The target was a C-type cytochrome from Hyphomicrobiales.

Target sequence: MRRSLFALSLAATVGGATLLMNPTNASADGDAQAGASVFNRCSACHQVGPGARNAVGPHLNGVMGRALAGVPDYDYSDGLAARRGEFWNRDLVASYIADPARFIGERSTMPAQRLRPSQVDDLLAYLESQ

Starting binder sequence: QLSDYEQFLEAAKKAREYFQKGKEKEALKEIKKFKPKNENVEEIKKGIEWAIEAVENDDDFDDDDVEYYEEQLESVIIALSSKKNY

Computed backbone of the complex, before any changes:
């Protein structure tokens, strides 16, 4: 009799599926708008958007899925050029920006990025949108 | 006449000297003085301004973050000093 109260508590928690209707279509994760702010750390050397050009570093338009060391007329390090058989994806970009020298097996002129995991996800989402 | 790249390189070198001494306001002033016409140089300038402003505002940046932006500025100076592909 007094046990019947217990069934009531479960209804509220089951509504969690409704709460999970939040944007689960955040694809491979990250918020590209927030990622644009994270990209400020990169913008001294890399350009994105219409008319982006190689500068200190290569432009990053279409970088997701692009061949490593793949931008024409850019003089890549030997270590990055040696990896031309590979293609950029989230894991490779994340590994590269975290420790460029380790990634290419030699000294790098690109400084390592110290980003929180959420910032990495946001940046990757932004780059995917470029 | 010096190109935008050459003029910015001079400004960046002065900013580096100030930045290495912890004089971020002075470094930023050197960068902000230069108003480039070339769009590539403008983007480089904006990125360096952002970096120096971030360190100057001390928004919980630790010593490693400051060192990152010092390395970034050095990388830009090296690239501008040695390249002709702008």
């Amino acid at each position: 009799m007094r046990r019947s109260l217990f069934a009531l508590s479960l209804a509220a928690t089951v509504g969690g599926a409704t709460l999970l209707m939040n944007p689960t279509n955040a694809s491979a994760d990250g918020d590209a708008q927030a990622g644009a702010s994270v990209f400020n750390r990169c913008s001294a050397c890399h350009q994105v958007g219409p008319g982006a050009r190689n500068a200190v570093g290569p432009h990053l338009n279409g970088v997701m899925g692009r061949a490593l060391a793949g931008v024409p007329d850019y003089d890549y390090s030997d270590g990055l050029a040696a990896r031309r058989g590979e293609f950029w994806n989230r894991d490779l970009v994340a590994s590269y920006i975290a420790d460029p020298a380790r990634f290419i097996g030699e000294r790098s002129t690109m400084p390592a990025q110290r980003l929180r995991p959420s910032q990495v996800d946001d940046l990757l989402a932004y780059l995917e949108s470029q | 006449q010096l190109s935008d790249y050459e003029q910015f390189l001079e400004a960046a070198k002065k900013a580096r000297e100030y930045f290495q001494k912890g004089k971020e306001k002075e470094a930023l002033k050197e960068i902000k003085k230069f108003k480039p016409k070339n769009e590539n140089v403008e983007e480089i300038k904006k990125g360096i301004e952002w970096a120096i402003e971030a360190v100057e505002n001390d928004d919980d940046f630790d010593d490693d973050d400051v060192e990152y932006y010092e390395e970034q500025l050095e990388s830009v100076i090296i690239a501008l000093s040695s390249k002709k592909n702008y």

Every structure and effect on binding described here was predicted by computation, not measured.

## Mutant 1

The swaps p.Leu28Lys and p.Tyr68Phe were inferior to the starting design by the score. Binder Leu28, in helix 2, had no steady target contact. Tyr68, in helix 4, had packed against target Arg41, Pro111 and Gln113, hydrogen-bonding to Gln113 and the Arg41 backbone. The mutant had no reliable pose, so neither swap could be singled out.

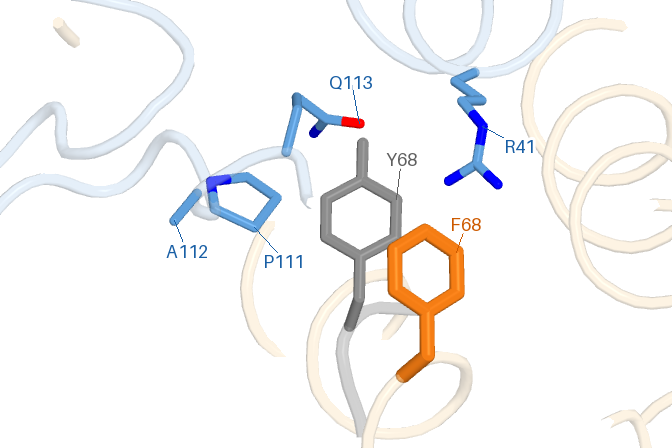
The swap p.Tyr68Phe, with the old side chain gray, the new one orange, and target Arg41, Pro111, Ala112 and Gln113 blue. In every panel, a dashed line is a polar contact in that particular model; only those that persist from model to model count as bonds in the text.

## Mutant 2

The predicted effect of p.Asp62Glu with p.Lys83His was negative. Both positions lay in binder loops, where Asp62 had made no lasting contact and Lys83 had only grazed target Asp75. The mutant could not be placed confidently, and such marginal contacts did not explain why.

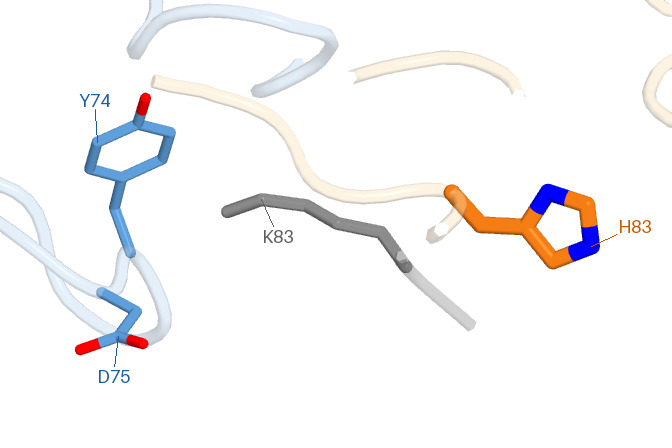
The swap p.Lys83His, overlaid on the earlier pose, with target Tyr74 and Asp75.

## Mutant 3

Combining p.Ile48Phe and p.Ala79Leu gave a design inferior by the score. Binder Ile48 (helix 3) had brushed target Ala44, and Ala79 (helix 4) had brushed target Val56. Both swaps added hydrophobic bulk and may have crowded the site, though no dependable pose emerged to show it.

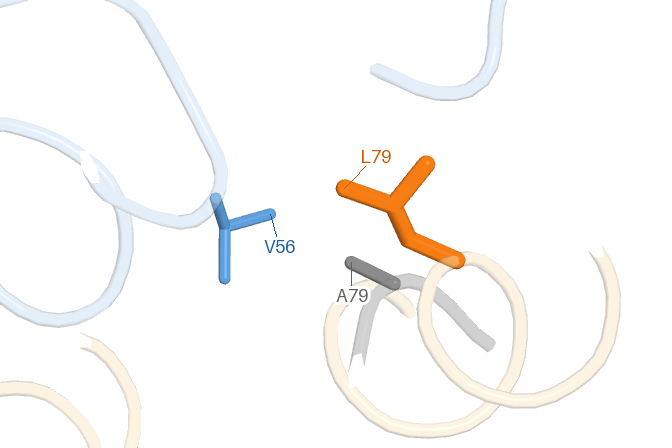
The swap p.Ala79Leu beside target Val56.

## Mutant 4

For p.Glu43Asn with p.Gln72Phe, the predicted effect was negative. Binder Glu43 (helix 3) had rested against target Gln47, while Gln72 (helix 4) had packed against target Ala44 and hydrogen-bonded to the Arg41 backbone. A phenyl ring could not supply that bond, a possible cost, but the mutant's pose was uncertain.

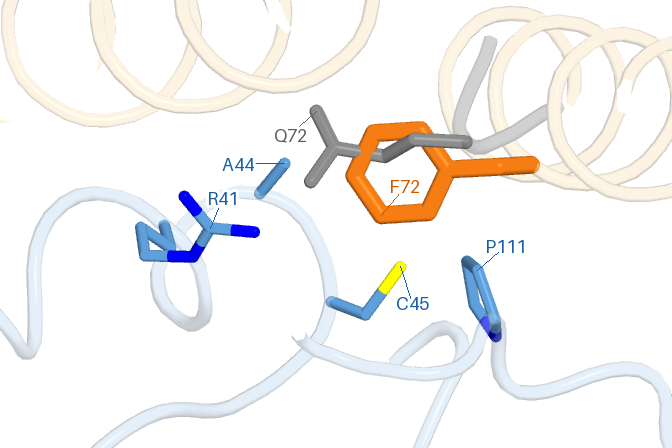
The swap p.Gln72Phe with target Arg41, Ala44, Cys45 and Pro111.

## Mutant 5

By the score, p.Ile44Met with p.Ser75Glu was inferior. Binder Ile44 (helix 3) had leaned on target Val56, and Ser75 (helix 4) had hydrogen-bonded to the backbone of target Thr109. A longer, charged glutamate may have been a poor substitute for a small hydroxyl, but no trustworthy pose was found and the swaps were not separated.

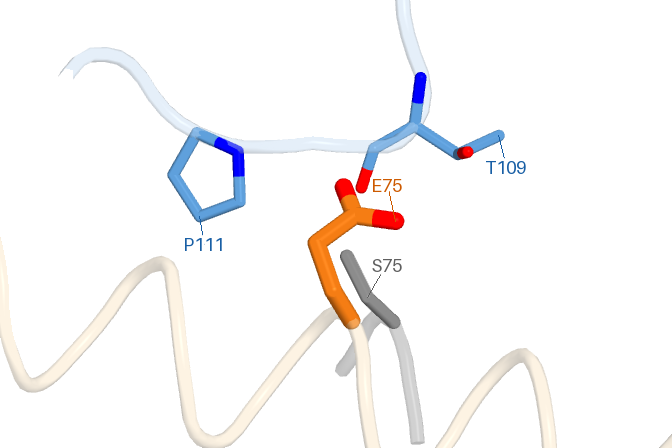
The swap p.Ser75Glu near target Thr109 and Pro111.

## Mutant 6

The helix 3 swaps p.Glu43Leu and p.Gly47Ser had a negative predicted effect, leaving the starting binder as the best design so far. Glu43 had contacted target Gln47, and Gly47 had skimmed target Ser43 and Ala44. The lost charge or the added side chain might have mattered, but the mutant's placement was unresolved.

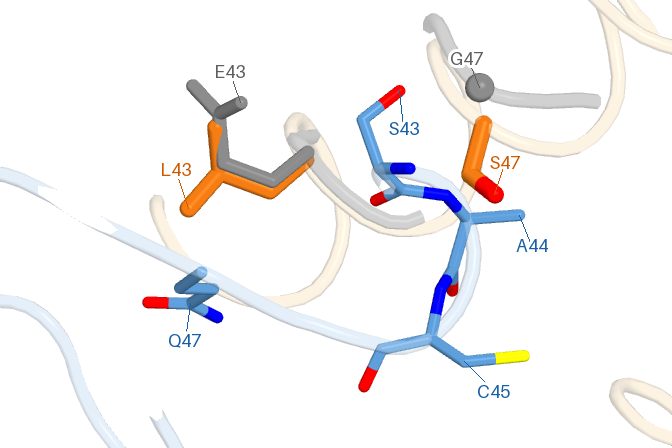
The swaps p.Glu43Leu and p.Gly47Ser, overlaid on the earlier pose, with target Ser43, Ala44, Cys45 and Gln47.

## Mutant 7

The pair p.Tyr68Phe and p.Glu70Phe was far superior by the score, and both swaps were carried forward. Phe68 gave up tyrosine's contacts and lay against target Arg114, while position 70, also in helix 4, had no steady contact before or after.

The pose shifted. Binder Asn40 now packed against target Val56, loop residue Asp60 formed a salt bridge with target Arg116, and its neighbour Phe61 met target Arg41. Binder Gln72 lost its contacts with target Arg41 and Ala44, and Ser75 its hydrogen bond to target Thr109. The gain plausibly came from this new seating against the arginines, but neither swap could be credited alone: p.Tyr68Phe had also been in mutant 1.

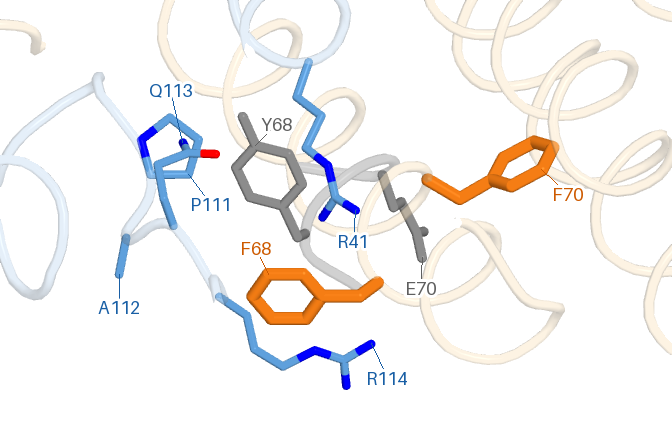
The swaps p.Tyr68Phe and p.Glu70Phe with target Arg41, Pro111, Ala112, Gln113 and Arg114.

## Mutant 8

With p.Asp60Lys and p.Ala79His, the binder was inferior by the score to the best design so far. Lys60 hydrogen-bonded through its backbone to target Arg41 and Arg116, but the salt bridge to Arg116 was gone. His79 packed against target Thr109 as alanine had, and binder Gln72 lost a hydrogen bond to target Gln113. Putting a positive charge beside arginines was a likely liability.

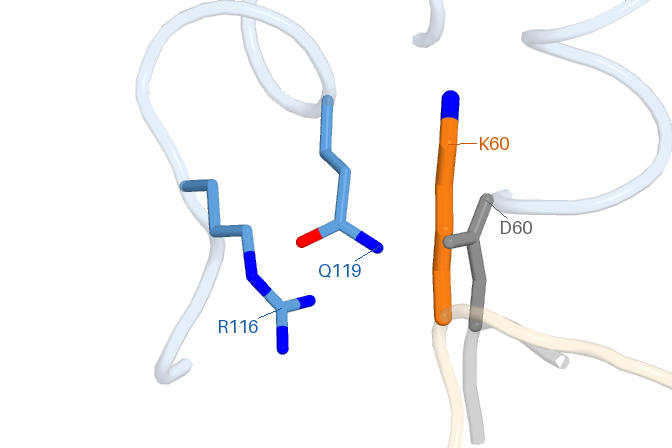
The swap p.Asp60Lys near target Arg116 and Gln119.

## Mutant 9

The predicted effect of p.Ile44Met with p.Glu56Asp was positive, making this the best design so far. Where Ile44 had packed against target Val56, Met44 reached Ala44 as well. Position 56, also in helix 3, made no steady contact either way.

The gain came despite the loss of hydrogen bonds from binder Tyr69 to the target Arg41 backbone and from Gln72 to target Gln113, and of Leu73's packing against target Ala44. Flexible methionine may have fitted this nonpolar patch better, although it was never tested alone and had fared differently in mutant 5, with another background and partner swap.

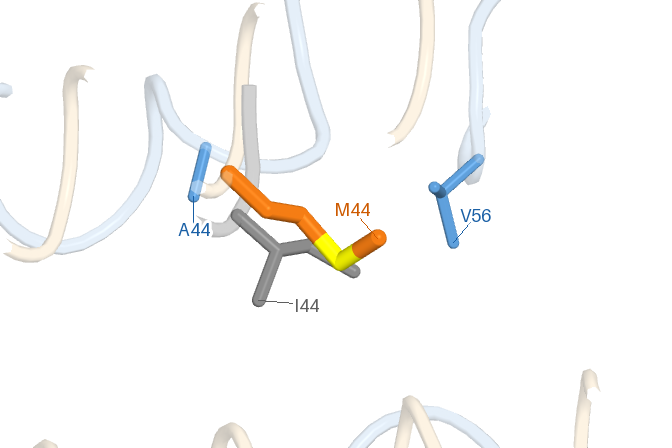
The swap p.Ile44Met with target Ala44 and Val56.

## Mutant 10

Together, p.Asn40Asp and p.Glu43Lys were about neutral by the score and were not kept. Binder position 40, in helix 3, still packed against target Ala55 and Val56, and position 43 still only brushed target Ala44 and Gln47. Binder Gln72 and Leu73 regained their contacts with target Gln113 and Ala44, respectively, without evident benefit. Its light contact may explain why position 43 tolerated a charge reversal.

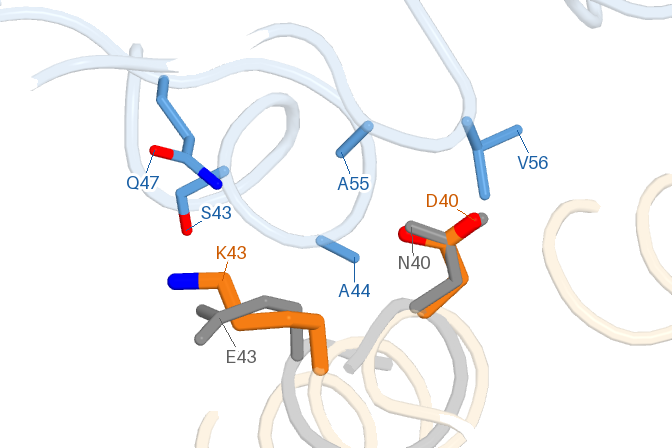
The swaps p.Asn40Asp and p.Glu43Lys with target Ser43, Ala44, Gln47, Ala55 and Val56.

## Mutant 11

The swaps p.Glu39Gln and p.Trp50Glu had a strongly negative predicted effect. In binder helix 3, Glu39 had formed a salt bridge with target Arg53, and Trp50 had lain against target Asn40 and Arg41. The mutant had no credible pose, and losing the charge, the broad ring or both could have been responsible.

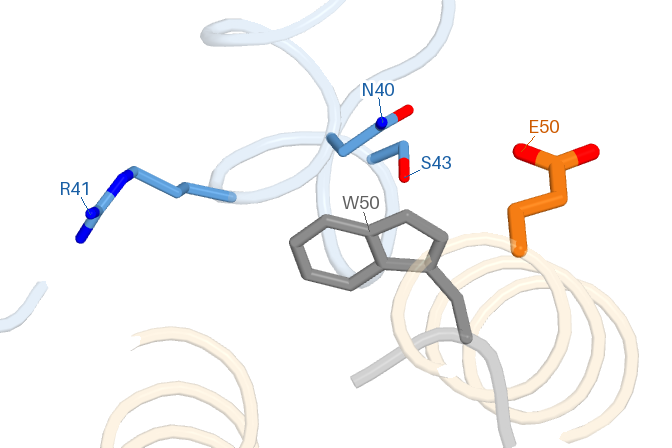
The swap p.Trp50Glu near target Asn40, Arg41 and Ser43.

## Mutant 12

Pairing p.Asn40Asp with p.Trp50Phe was far inferior by the score. Binder Asn40 had contacted target Ala55 and Val56, and Trp50 had covered target Asn40 and Arg41, but the mutant could not be docked reliably. Because p.Asn40Asp had been tolerated in mutant 10, suspicion fell on the smaller ring at position 50.

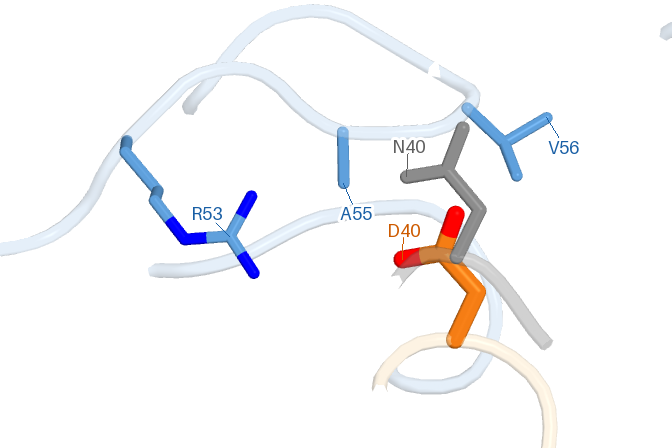
The swap p.Asn40Asp with target Arg53, Ala55 and Val56.

## Mutant 13

For p.Glu43Asn with p.Phe61Pro, the predicted effect was large and negative. Binder Glu43 had only skimmed target Ser43, Ala44 and Gln47, whereas Phe61 had packed against target Arg41. Proline removed that aromatic ring and would have constrained the loop, making it the likelier cause, though no firm pose confirmed this.

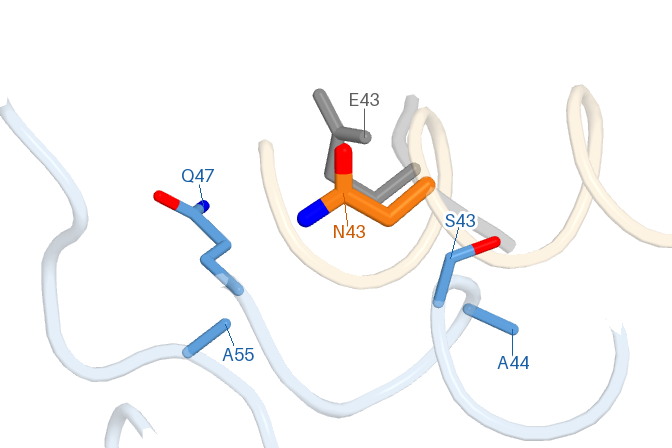
The swap p.Glu43Asn, overlaid on the earlier pose, with target Ser43, Ala44, Gln47 and Ala55.

## Mutant 14

The mutant carrying p.Glu43Asp and p.Gly47Pro was far inferior by the score. Both positions had made only glancing contact. Now Asp43 hydrogen-bonded to target Gln47 and formed a salt bridge with Arg53, while Pro47 packed against target Ala44. Binder Glu39 and Asn40 also gained contacts with target Arg53, though Asp60 lost its backbone hydrogen bond to target Arg41. These mostly added contacts did not explain the drop, which may have reflected proline straining helix 3.

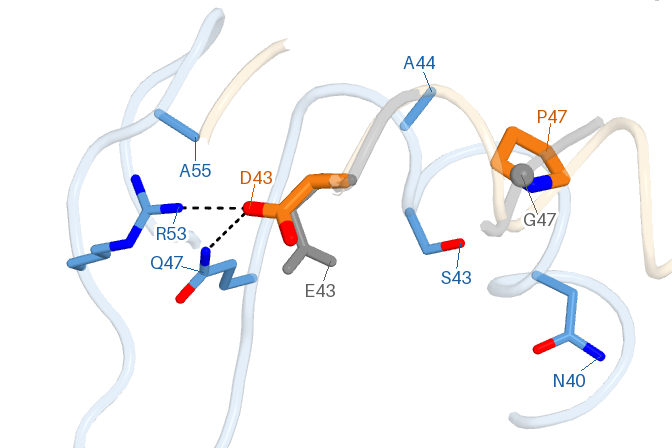
The swaps p.Glu43Asp and p.Gly47Pro with target Asn40, Ser43, Ala44, Gln47, Arg53 and Ala55.

## Mutant 15

Introducing p.Glu43Ile and p.Tyr69Lys had a sharply negative predicted effect. Binder Glu43 had been peripheral, but Tyr69, in helix 4, had rested against target Arg41. The mutant's pose was indeterminate. Replacing a ring with a positive charge next to that arginine was a plausible cause.

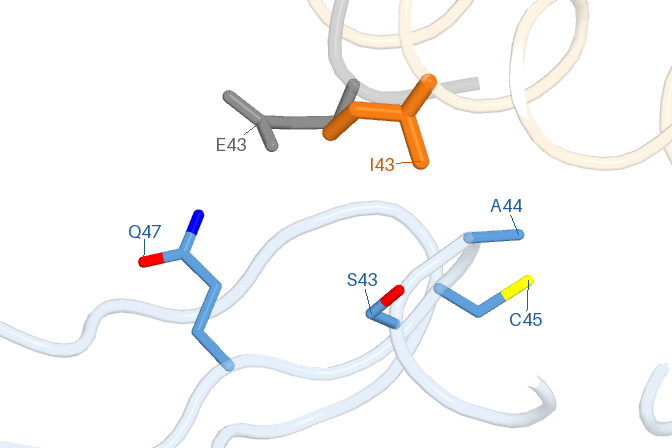
The swap p.Glu43Ile near target Ser43, Ala44, Cys45 and Gln47.

## Mutant 16

By the score, the helix 4 pair p.Asp64Asn and p.Phe68His was inferior. His68 kept the packing against target Arg114 and added a hydrogen bond to it. However, binder position 64 lost its faint contact with that arginine, and binder Asp65 lost its salt bridge to it. The new bond apparently did not make up for the weakened charge pairing.

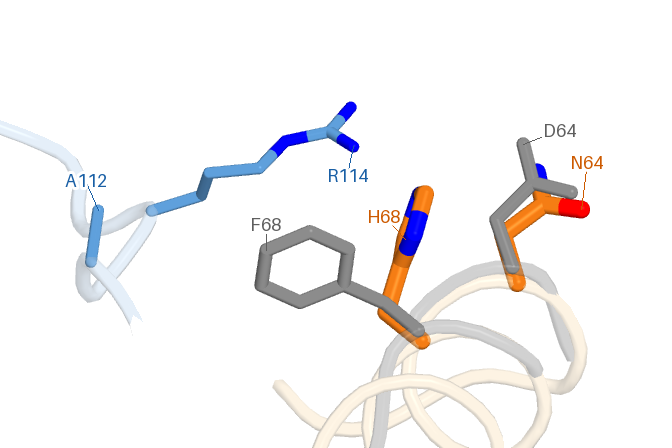
The swaps p.Phe68His and p.Asp64Asn with target Ala112 and Arg114.

## Mutant 17

The predicted effect of p.Asp60Glu with p.Phe68Ala was strongly negative. Glu60 preserved aspartate's contacts with target Arg41 and Arg116 and added a hydrogen bond to Gln119. Ala68, lacking the ring that had met target Arg114, made no steady contact. That loss seemed the more probable cause.

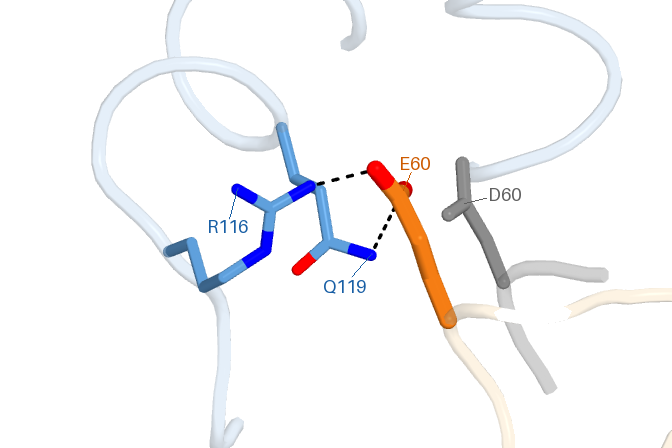
The swap p.Asp60Glu beside target Arg116 and Gln119.

## Mutant 18

With p.Glu39Gln and p.Asn40Val, the design was far inferior by the score. Neutral Gln39 lost the salt bridge to target Arg53. Val40 kept contact with target Val56 but not Ala55, and binder Met44 came away from Val56. Both mutants containing p.Glu39Gln dropped steeply, suggesting that this charge helped anchor helix 3, although neither isolated it.

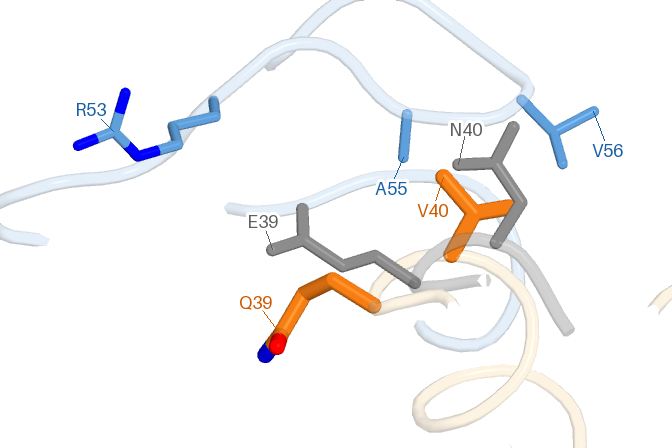
The swaps p.Asn40Val and p.Glu39Gln with target Arg53, Ala55 and Val56.

## Mutant 19

The swaps p.Asp65Gln and p.Phe68Asp had a large negative predicted effect. Binder position 65 traded salt bridges with target Arg41 and Arg114 for hydrogen bonds to those residues, Arg116 and Gln119. Asp68 still packed against target Arg114 and formed a salt bridge with Arg41.

The pose moved, giving binder Trp50, Asp60 and Phe61 new contacts with target Ser37, Arg116 and Gln119, respectively. Meanwhile, binder Asn40 left target Ala55 and Val56, and Met44 also left Val56. The added contacts seemed a poor exchange for that nonpolar packing.

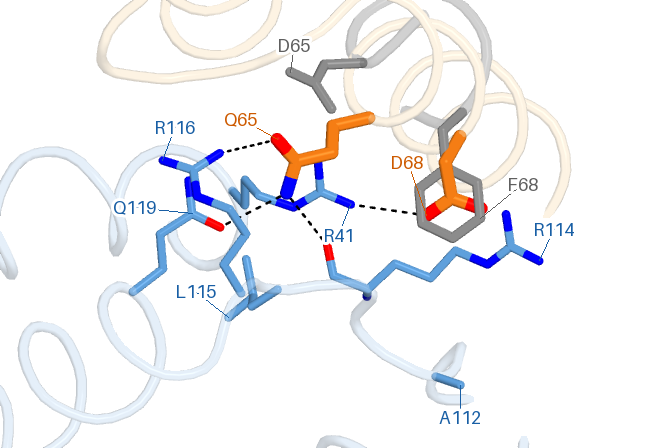
The swaps p.Asp65Gln and p.Phe68Asp with target Arg41, Ala112, Arg114, Leu115, Arg116 and Gln119.

## What the predictions favored

The best design overall was mutant 9, carrying p.Ile44Met, p.Glu56Asp, p.Tyr68Phe and p.Glu70Phe. It was far superior to the start by the score, and its interface was predicted with confidence.

Final binder sequence: QLSDYEQFLEAAKKAREYFQKGKEKEALKEIKKFKPKNENVEEMKKGIEWAIEAVDNDDDFDDDDVEFYFEQLESVIIALSSKKNY

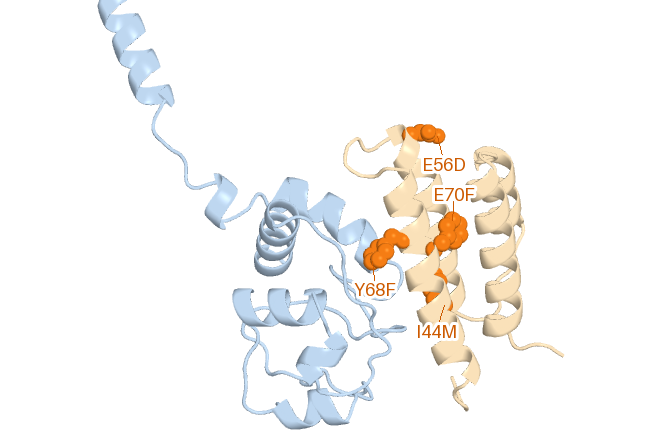
The whole final complex, with the target pale blue, the binder pale orange and the side chains that differ from the start as orange spheres.

The predictions favored a binder that met the target's arginines with both acids and aromatic rings. Binder Glu39 paired with target Arg53, Asp60 with target Arg116, and Asp65 with target Arg41 and Arg114. The rings of binder Trp50, Phe61 and Tyr69 lay against target Arg41, and that of Phe68 against target Arg114.

They also favored close packing on the target's nonpolar residues. This came from a small polar side chain at binder position 40 against target Ala55 and Val56, and a flexible hydrophobic Met44 against target Ala44 and Val56. Binder Leu80 also met target Val56, and Gln72 and Val76 covered target Pro111, with Gln72 hydrogen-bonding to the target Ala112 backbone. Positions 76 and 80 were never varied.

Because swaps always came in pairs, these preferences remained inferences. The predictions argued against neutralizing or reversing the binder's acids at 39, 60 and 65, shrinking or removing its rings at 50, 61, 68 and 69, placing proline within helix 3, and gaining polar contacts at the expense of packing against target Val56.